Nanobody variants against a dioxygenase ferredoxin subunit

A phenylalanine on a strand of the target is the most distinctive residue of this site, with side chains from both the nanobody's framework and its CDR3 loop gathered around the ring. The target is the ferredoxin subunit of 3-phenylpropionate/trans-cinnamate dioxygenase from Burkholderiales. All structures and effects on binding described here are computed predictions, with no laboratory measurement behind them.

Target sequence: MREVAIGAADSLEEGQRKLAFVDGRSVVVFNVAGQLRAIENSCPHNGASLANGRLDGSVLTCPAHGLRFDLRTGRMPGAGALCLSVLPVRIVEGQLMIALDTA

Starting nanobody: EVQLVESGGGLVQPGGSLRLSCAASGFTFSRYAMSWVRQAPGKGLEWIGRIFNGGGTQYNPSLQSLVTISRDNSKNTLYLQMNSLRAEDTATYYCAREVGKIVILDYWGQGTTVTVSS

Predicted complex (target, then binder):
Amino acid sequence: MREVAIGAADSLEEGQRKLAFVDGRSVVVFNVAGQLRAIENSCPHNGASLANGRLDGSVLTCPAHGLRFDLRTGRMPGAGALCLSVLPVRIVEGQLMIALDTA
Amino acid sequence: EVQLVESGGGLVQPGGSLRLSCAASGFTFSRYAMSWVRQAPGKGLEWIGRIFNGGGTQYNPSLQSLVTISRDNSKNTLYLQMNSLRAEDTATYYCAREVGKIVILDYWGQGTTVTVSS
Repeated sequence: MREVAIGAADSLEEGQRKLAFVDGRSVVVFNVAGQLRAIENSCPHNGASLANGRLDGSVLTCPAHGLRFDLRTGRMPGAGALCLSVLPVRIVEGQLMIALDTA
Repeated sequence: EVQLVESGGGLVQPGGSLRLSCAASGFTFSRYAMSWVRQAPGKGLEWIGRIFNGGGTQYNPSLQSLVTISRDNSKNTLYLQMNSLRAEDTATYYCAREVGKIVILDYWGQGTTVTVSS
């Protein structure tokens, strides 16, 4: 139940992303069609950074091996079994809050 | 548009030294704190350190004996000096612009690759 402020929620425009280093963790926040999505910056395949991944609509491509993940669900399109580590987000008094270490 | 272009990467022998550069454009470089970040193959991102617009620095404690960050505001250039390089320092190195009270990065470059190998 620990939340971290990343900045003004409206400062992240569609197609933009922010990278944060908090408590030794790397987190990426994306704006996907007006919705803020936060993930741990670790590809579930091998731990590689997703920060440079190409975003096509809601689908993020991991730059290491080309695996694709839908940011809306955290899951691979189709029948793939790997999932992103999606972090809960809230907007509190105009600030984007990301939940860390609550489970 | 904000652009950050890293350069100076390459192959270096263990124990060697290397200086990376980051050319900044599209913003008032002297008004921003800057960070260096790296990614070893198959690993996540590791924060190396930061330099404030006035020249003060903070470093990742695990790396502080190996690295020195400097900037030249008249040339819009950020530097990373690395010494006593080890095989585990093989990575792609990125410069990045900070926008928060904590390390929050809104723009970062394409990276430059350093390979430490005999």

Numbering runs sequentially along each chain and follows no antibody scheme. In the starting design, binder V103 and L105 of CDR3 form backbone hydrogen bonds with target F21 and L19, respectively. Both also pack against F21, as do framework residues V37, L45 and W47. Binder I104 rests on target I6, while the backbones of binder K43 and G44 bond to those of target S49 and G47. Each design makes a swap in the baseline, meaning the best design so far, and is compared with it.

What does D106R do in CDR3? Predicted binding is far weaker, and the baseline stays. Binder D106 has no steady target contact in the starting design, and with arginine the nanobody cannot be placed with confidence. One possible reason is that the swap turns a negative charge positive near target R17 and K18, which are positive themselves.

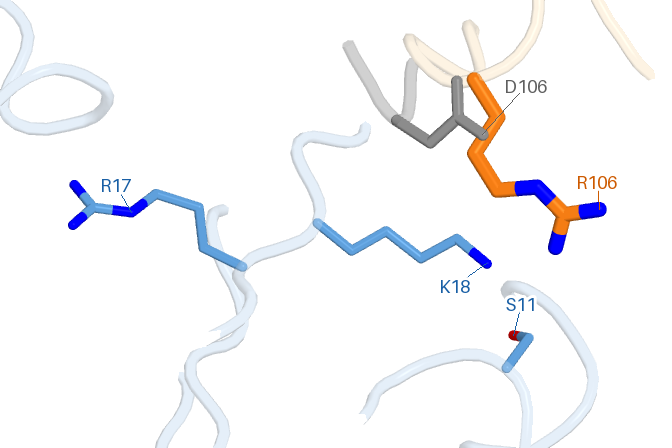
D106R is shown near target S11, R17 and K18, with the old side chain gray, the new one orange and the target residues blue. Throughout, dashed lines are the polar contacts of just the one model drawn; the text goes by what most predictions agree on, which may be fewer bonds.

How does I102L fare in the same loop? It ranks about the same and is not kept. Isoleucine and leucine both only graze target V4, A5 and V22, so moving the side chain's branch probably changes little. Elsewhere, binder W108 gains contact with target R17, without an evident benefit.

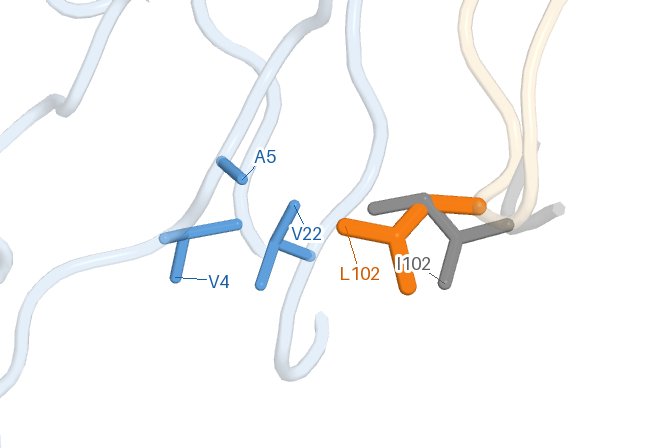
I102L is shown beside target V4, A5 and V22.

What happens when L105F puts a ring in CDR3? The design ranks lower, so leucine stays. Binder L105 bonds to the backbone of target L19 and packs against L19 and F21, whereas the phenylalanine version has no reliable modelled placement. A rigid ring may be too bulky to fit there while the backbones remain paired.

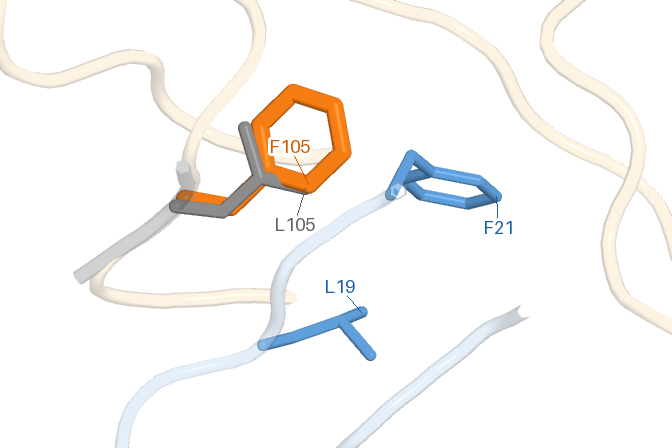
L105F is shown with target L19 and F21.

Does I102M change anything? Predicted affinity is essentially unchanged, and the baseline stands. Where binder I102 brushes target V4, A5 and V22, the longer, flexible methionine settles against V4 and V22. This closer contact brings no clear advantage.

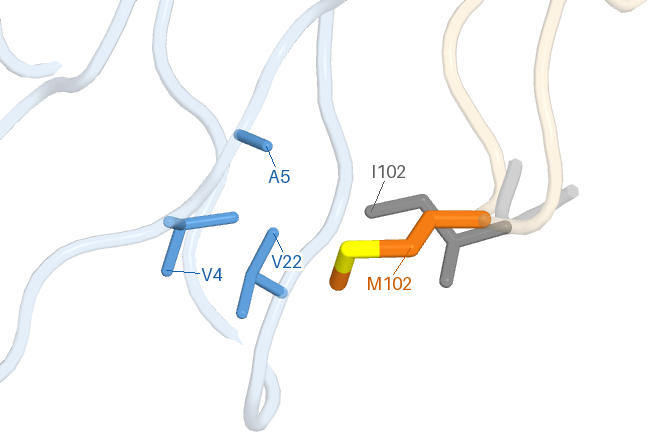
I102M appears next to target V4, A5 and V22.

What about G54D, over in CDR2? The design ranks level with the baseline, and the swap is left behind. Neither glycine nor aspartate makes steady contact with the target, which probably explains why the added charge is tolerated. Binder W108 again picks up target R17.

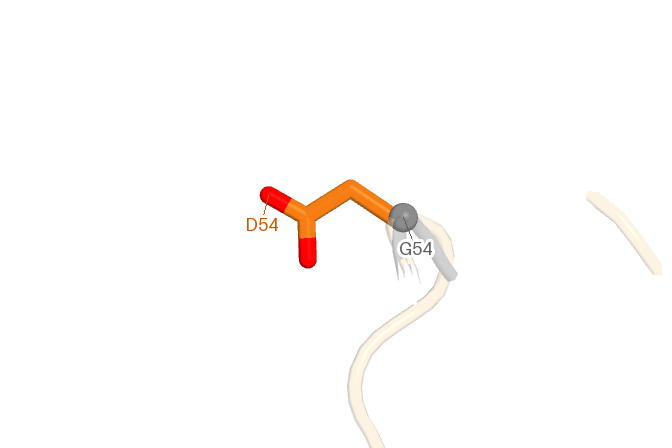
G54D is shown with no target residue close enough to draw.

How does I104V, which shortens a CDR3 side chain, compare? It ranks higher and becomes the baseline. Binder I104 packs against target I6, while valine lies against both I6 and K18. The smaller side chain may let the loop sit more snugly between I6 and the hydrocarbon stem of the lysine. Binder W108 also gains target R17, but that contact has already appeared in designs with no change in rank, so it is unlikely to be the whole explanation.

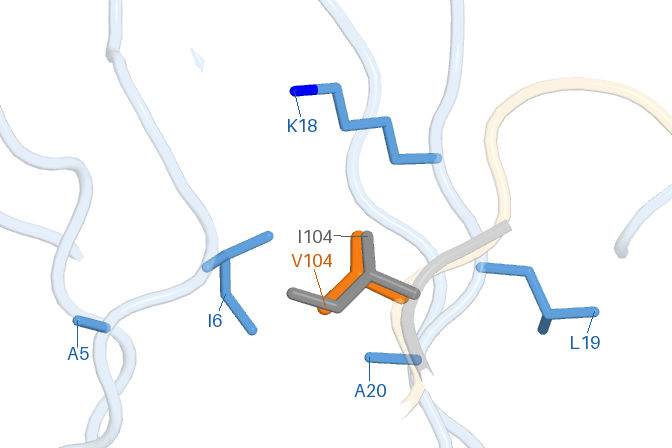
I104V is shown among target A5, I6, K18, L19 and A20.

What does L105I do next door? Predicted binding is stronger, and the baseline now carries I104V+L105I. Isoleucine keeps leucine's backbone hydrogen bond to target L19 and its packing against L19 and F21, so the contacts do not explain the gain. Side chains that branch at the beta carbon, next to the backbone, tend to favor an extended strand, which may suit this paired stretch of CDR3.

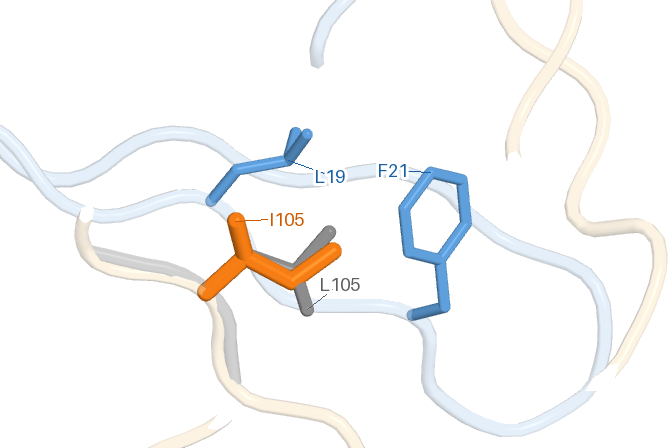
L105I appears alongside target L19 and F21.

And if I105V trims that side chain? Predicted affinity is lower, so isoleucine is retained. Valine preserves the backbone bond and the packing with target L19 but no longer reaches F21. Since valine is also beta-branched, branching alone seems insufficient, and the position probably needs isoleucine's extra volume too.

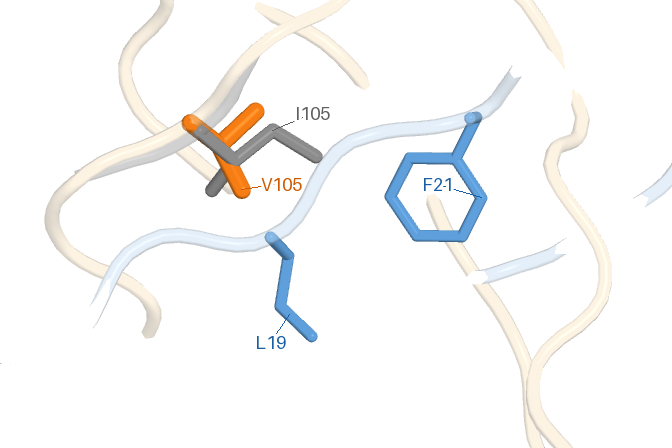
I105V is shown with target L19 and F21.

How does the design respond to I102W? It ranks far lower, and the swap is dropped. In this baseline, binder I102 makes only glancing contact with target V4, A5, I6 and V22. With tryptophan, the prediction finds no convincing arrangement of the complex, which suggests that light contact need not mean room for a large double ring.

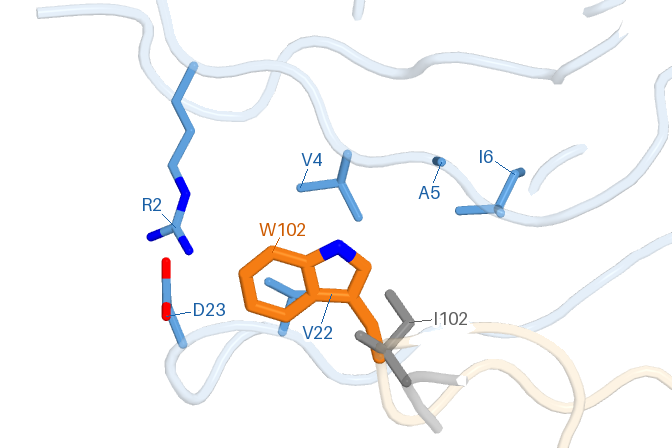
I102W is shown among target R2, V4, A5, I6, V22 and D23.

What is the effect of V104M? The swap is expected to hurt binding greatly, and valine stays. Binder V104 sits against target I6 and K18, but the methionine design cannot be positioned reliably enough to read its contacts. A long, unbranched side chain may overfill the space and give the strand less support.

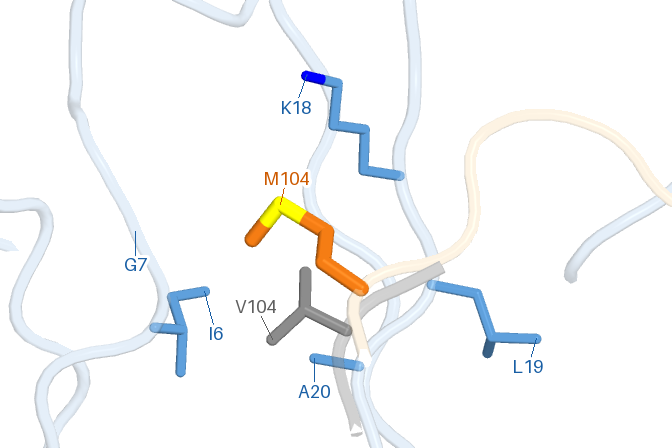
V104M appears with target I6, G7, K18, L19 and A20.

What comes of V99W, earlier in CDR3? Predicted binding is much weaker, leaving the baseline as it is. Binder V99 scarcely reaches target K18, while tryptophan spreads over I6, G7, A8, S11 and K18. These added contacts do not account for the loss. The ring could be crowding the patch that binder V104 already uses, though that is only an inference.

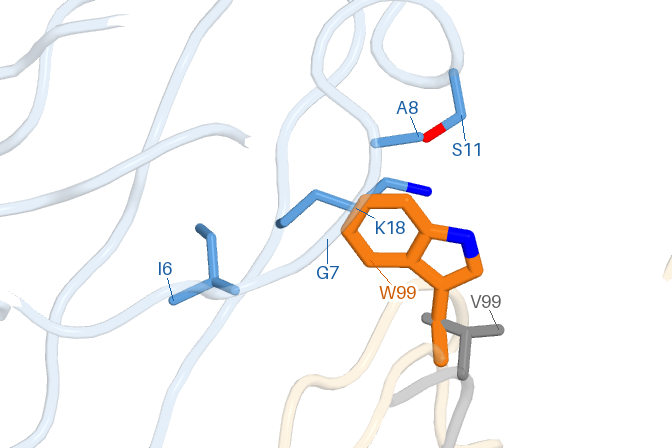
V99W is shown beside target I6, G7, A8, S11 and K18.

How does V104T, which brings in a hydroxyl, turn out? It ranks far below the baseline and is not carried forward. Threonine still packs against target I6 and adds a hydrogen bond to its backbone, but it loses valine's contact with K18. The two side chains are similar in shape, so polarity is a likely cause: the new bond may not repay the cost of taking a hydroxyl out of water.

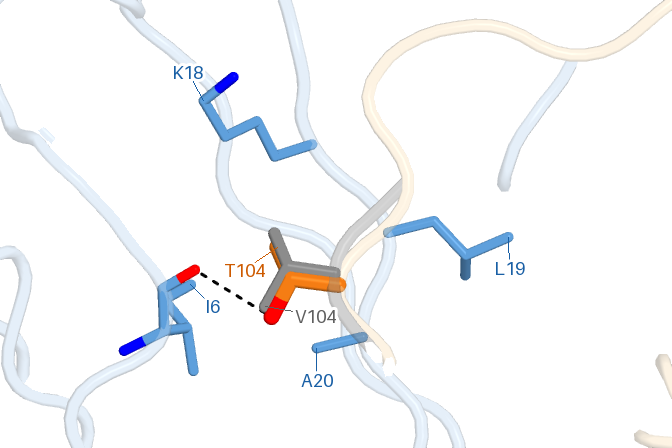
V104T is shown near target I6, K18, L19 and A20.

Does E98D, at the base of CDR3, matter? It is expected to help, and the baseline becomes E98D+I104V+L105I. Neither glutamate nor aspartate touches the target steadily, and binder I105 even loses its packing against target F21, so the contacts leave this gain unexplained. The shorter acid may alter how the loop sits. The result also cautions against blaming the I105V outcome on the lost F21 contact alone.

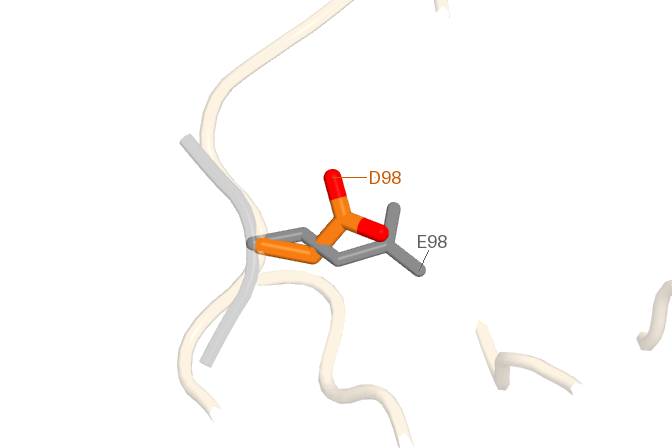
E98D is shown with no target residue near enough to include.

Where does I105Y place the design? Predicted affinity is far lower, and isoleucine remains. Binder I105 packs against target L19 and bonds to its backbone, while tyrosine leaves the modelled complex uncertain. Together with L105F, this suggests that an aromatic ring fits poorly here.

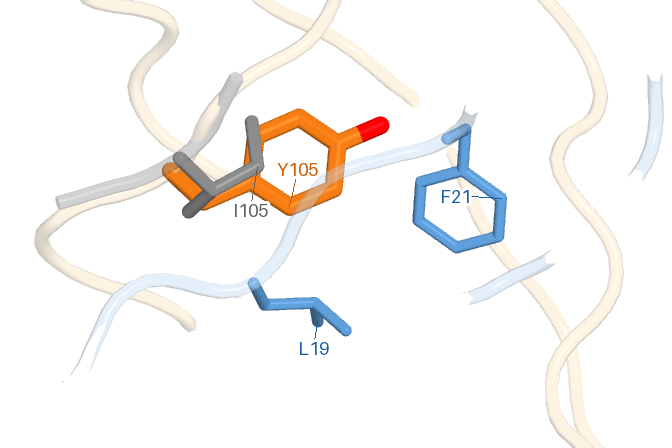
I105Y appears next to target L19 and F21.

What does I102M do on the present baseline? This time it ranks far lower and is set aside. Binder I102 now rests against target V4, and methionine reaches both V4 and V22. Elsewhere, binder I105 regains target F21, while binder D106 loses the packing it has with target K18 in this baseline. Methionine's own contacts match those in the earlier, neutral design, so the penalty may come from a shift in the rest of the loop. The two backgrounds differ by E98D+I104V+L105I, and none of those swaps can be singled out as the cause.

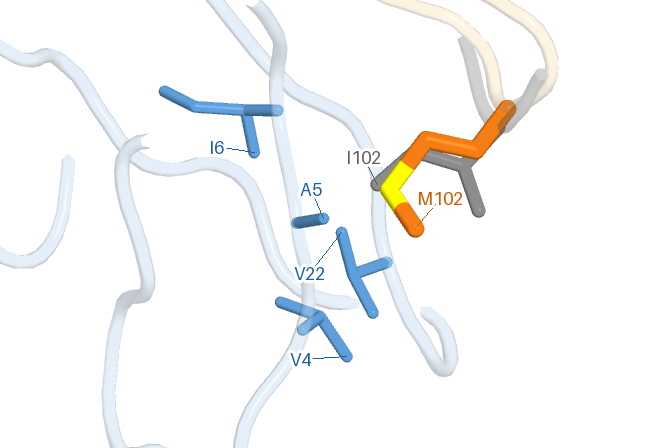
I102M is shown with target V4, A5, I6 and V22.

How does V104L compare? Predicted binding is weaker, so valine is kept. Leucine retains target I6 and K18 and adds A20, while binder I102 gains target I6 and binder I105 regains target F21. However, the backbone hydrogen bond between binder K43 and target S49 disappears. The larger side chain may shift the nanobody enough to trade a framework bond for extra loop packing.

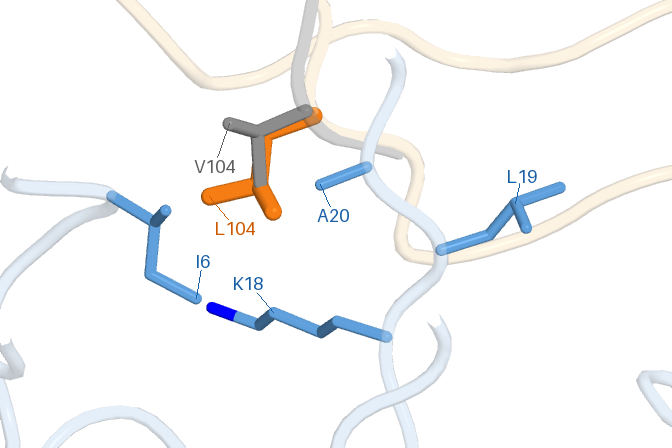
V104L is shown among target I6, K18, L19 and A20.

Which design ranks highest overall? It is E98D+I104V+L105I, which ranks far above the start and has a predicted interface of moderate confidence.

Final nanobody: EVQLVESGGGLVQPGGSLRLSCAASGFTFSRYAMSWVRQAPGKGLEWIGRIFNGGGTQYNPSLQSLVTISRDNSKNTLYLQMNSLRAEDTATYYCARDVGKIVVIDYWGQGTTVTVSS

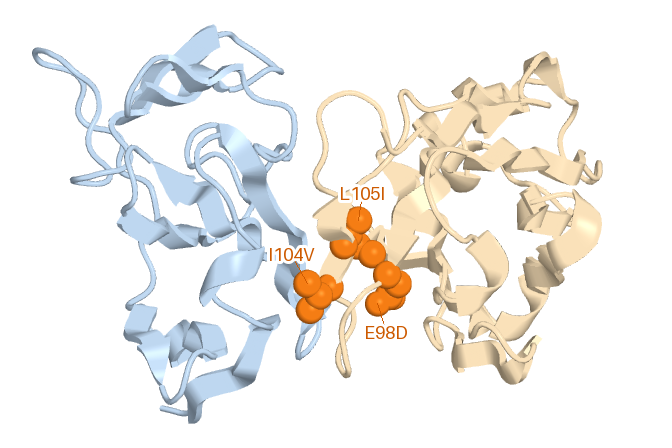
The whole final complex is shown with the target pale blue, the binder pale orange and the side chains changed by E98D+I104V+L105I as orange spheres.

What does this target want from a binder? The predictions favor a CDR3 that runs alongside the target's strand, with binder V103 and I105 bonded backbone to backbone with target F21 and L19. Hydrophobic binder residues V37, L45, W47 and V103 surround the F21 ring. Binder K43 and G44 hold the target loop at S49 and G47, and binder W108 lies against target R17, L19 and A51 while hydrogen bonding to N52. These framework positions and V103 are never varied, so their roles rest on modelled contacts alone.

Among the binder side chains compared, the predictions favor small, nonpolar valine at 104, against target I6 and K18, and isoleucine at 105, against target L19. They also favor aspartate over glutamate at 98, keeping isoleucine at 102, and keeping aspartate at 106 beside target K18. They disfavor aromatic rings at binder positions 99, 102 and 105, larger or polar side chains at 104, valine at 105, arginine at 106, and methionine at 102 in the final loop. On this surface, compact side chains that fit tend to rank above larger ones that touch more of the target.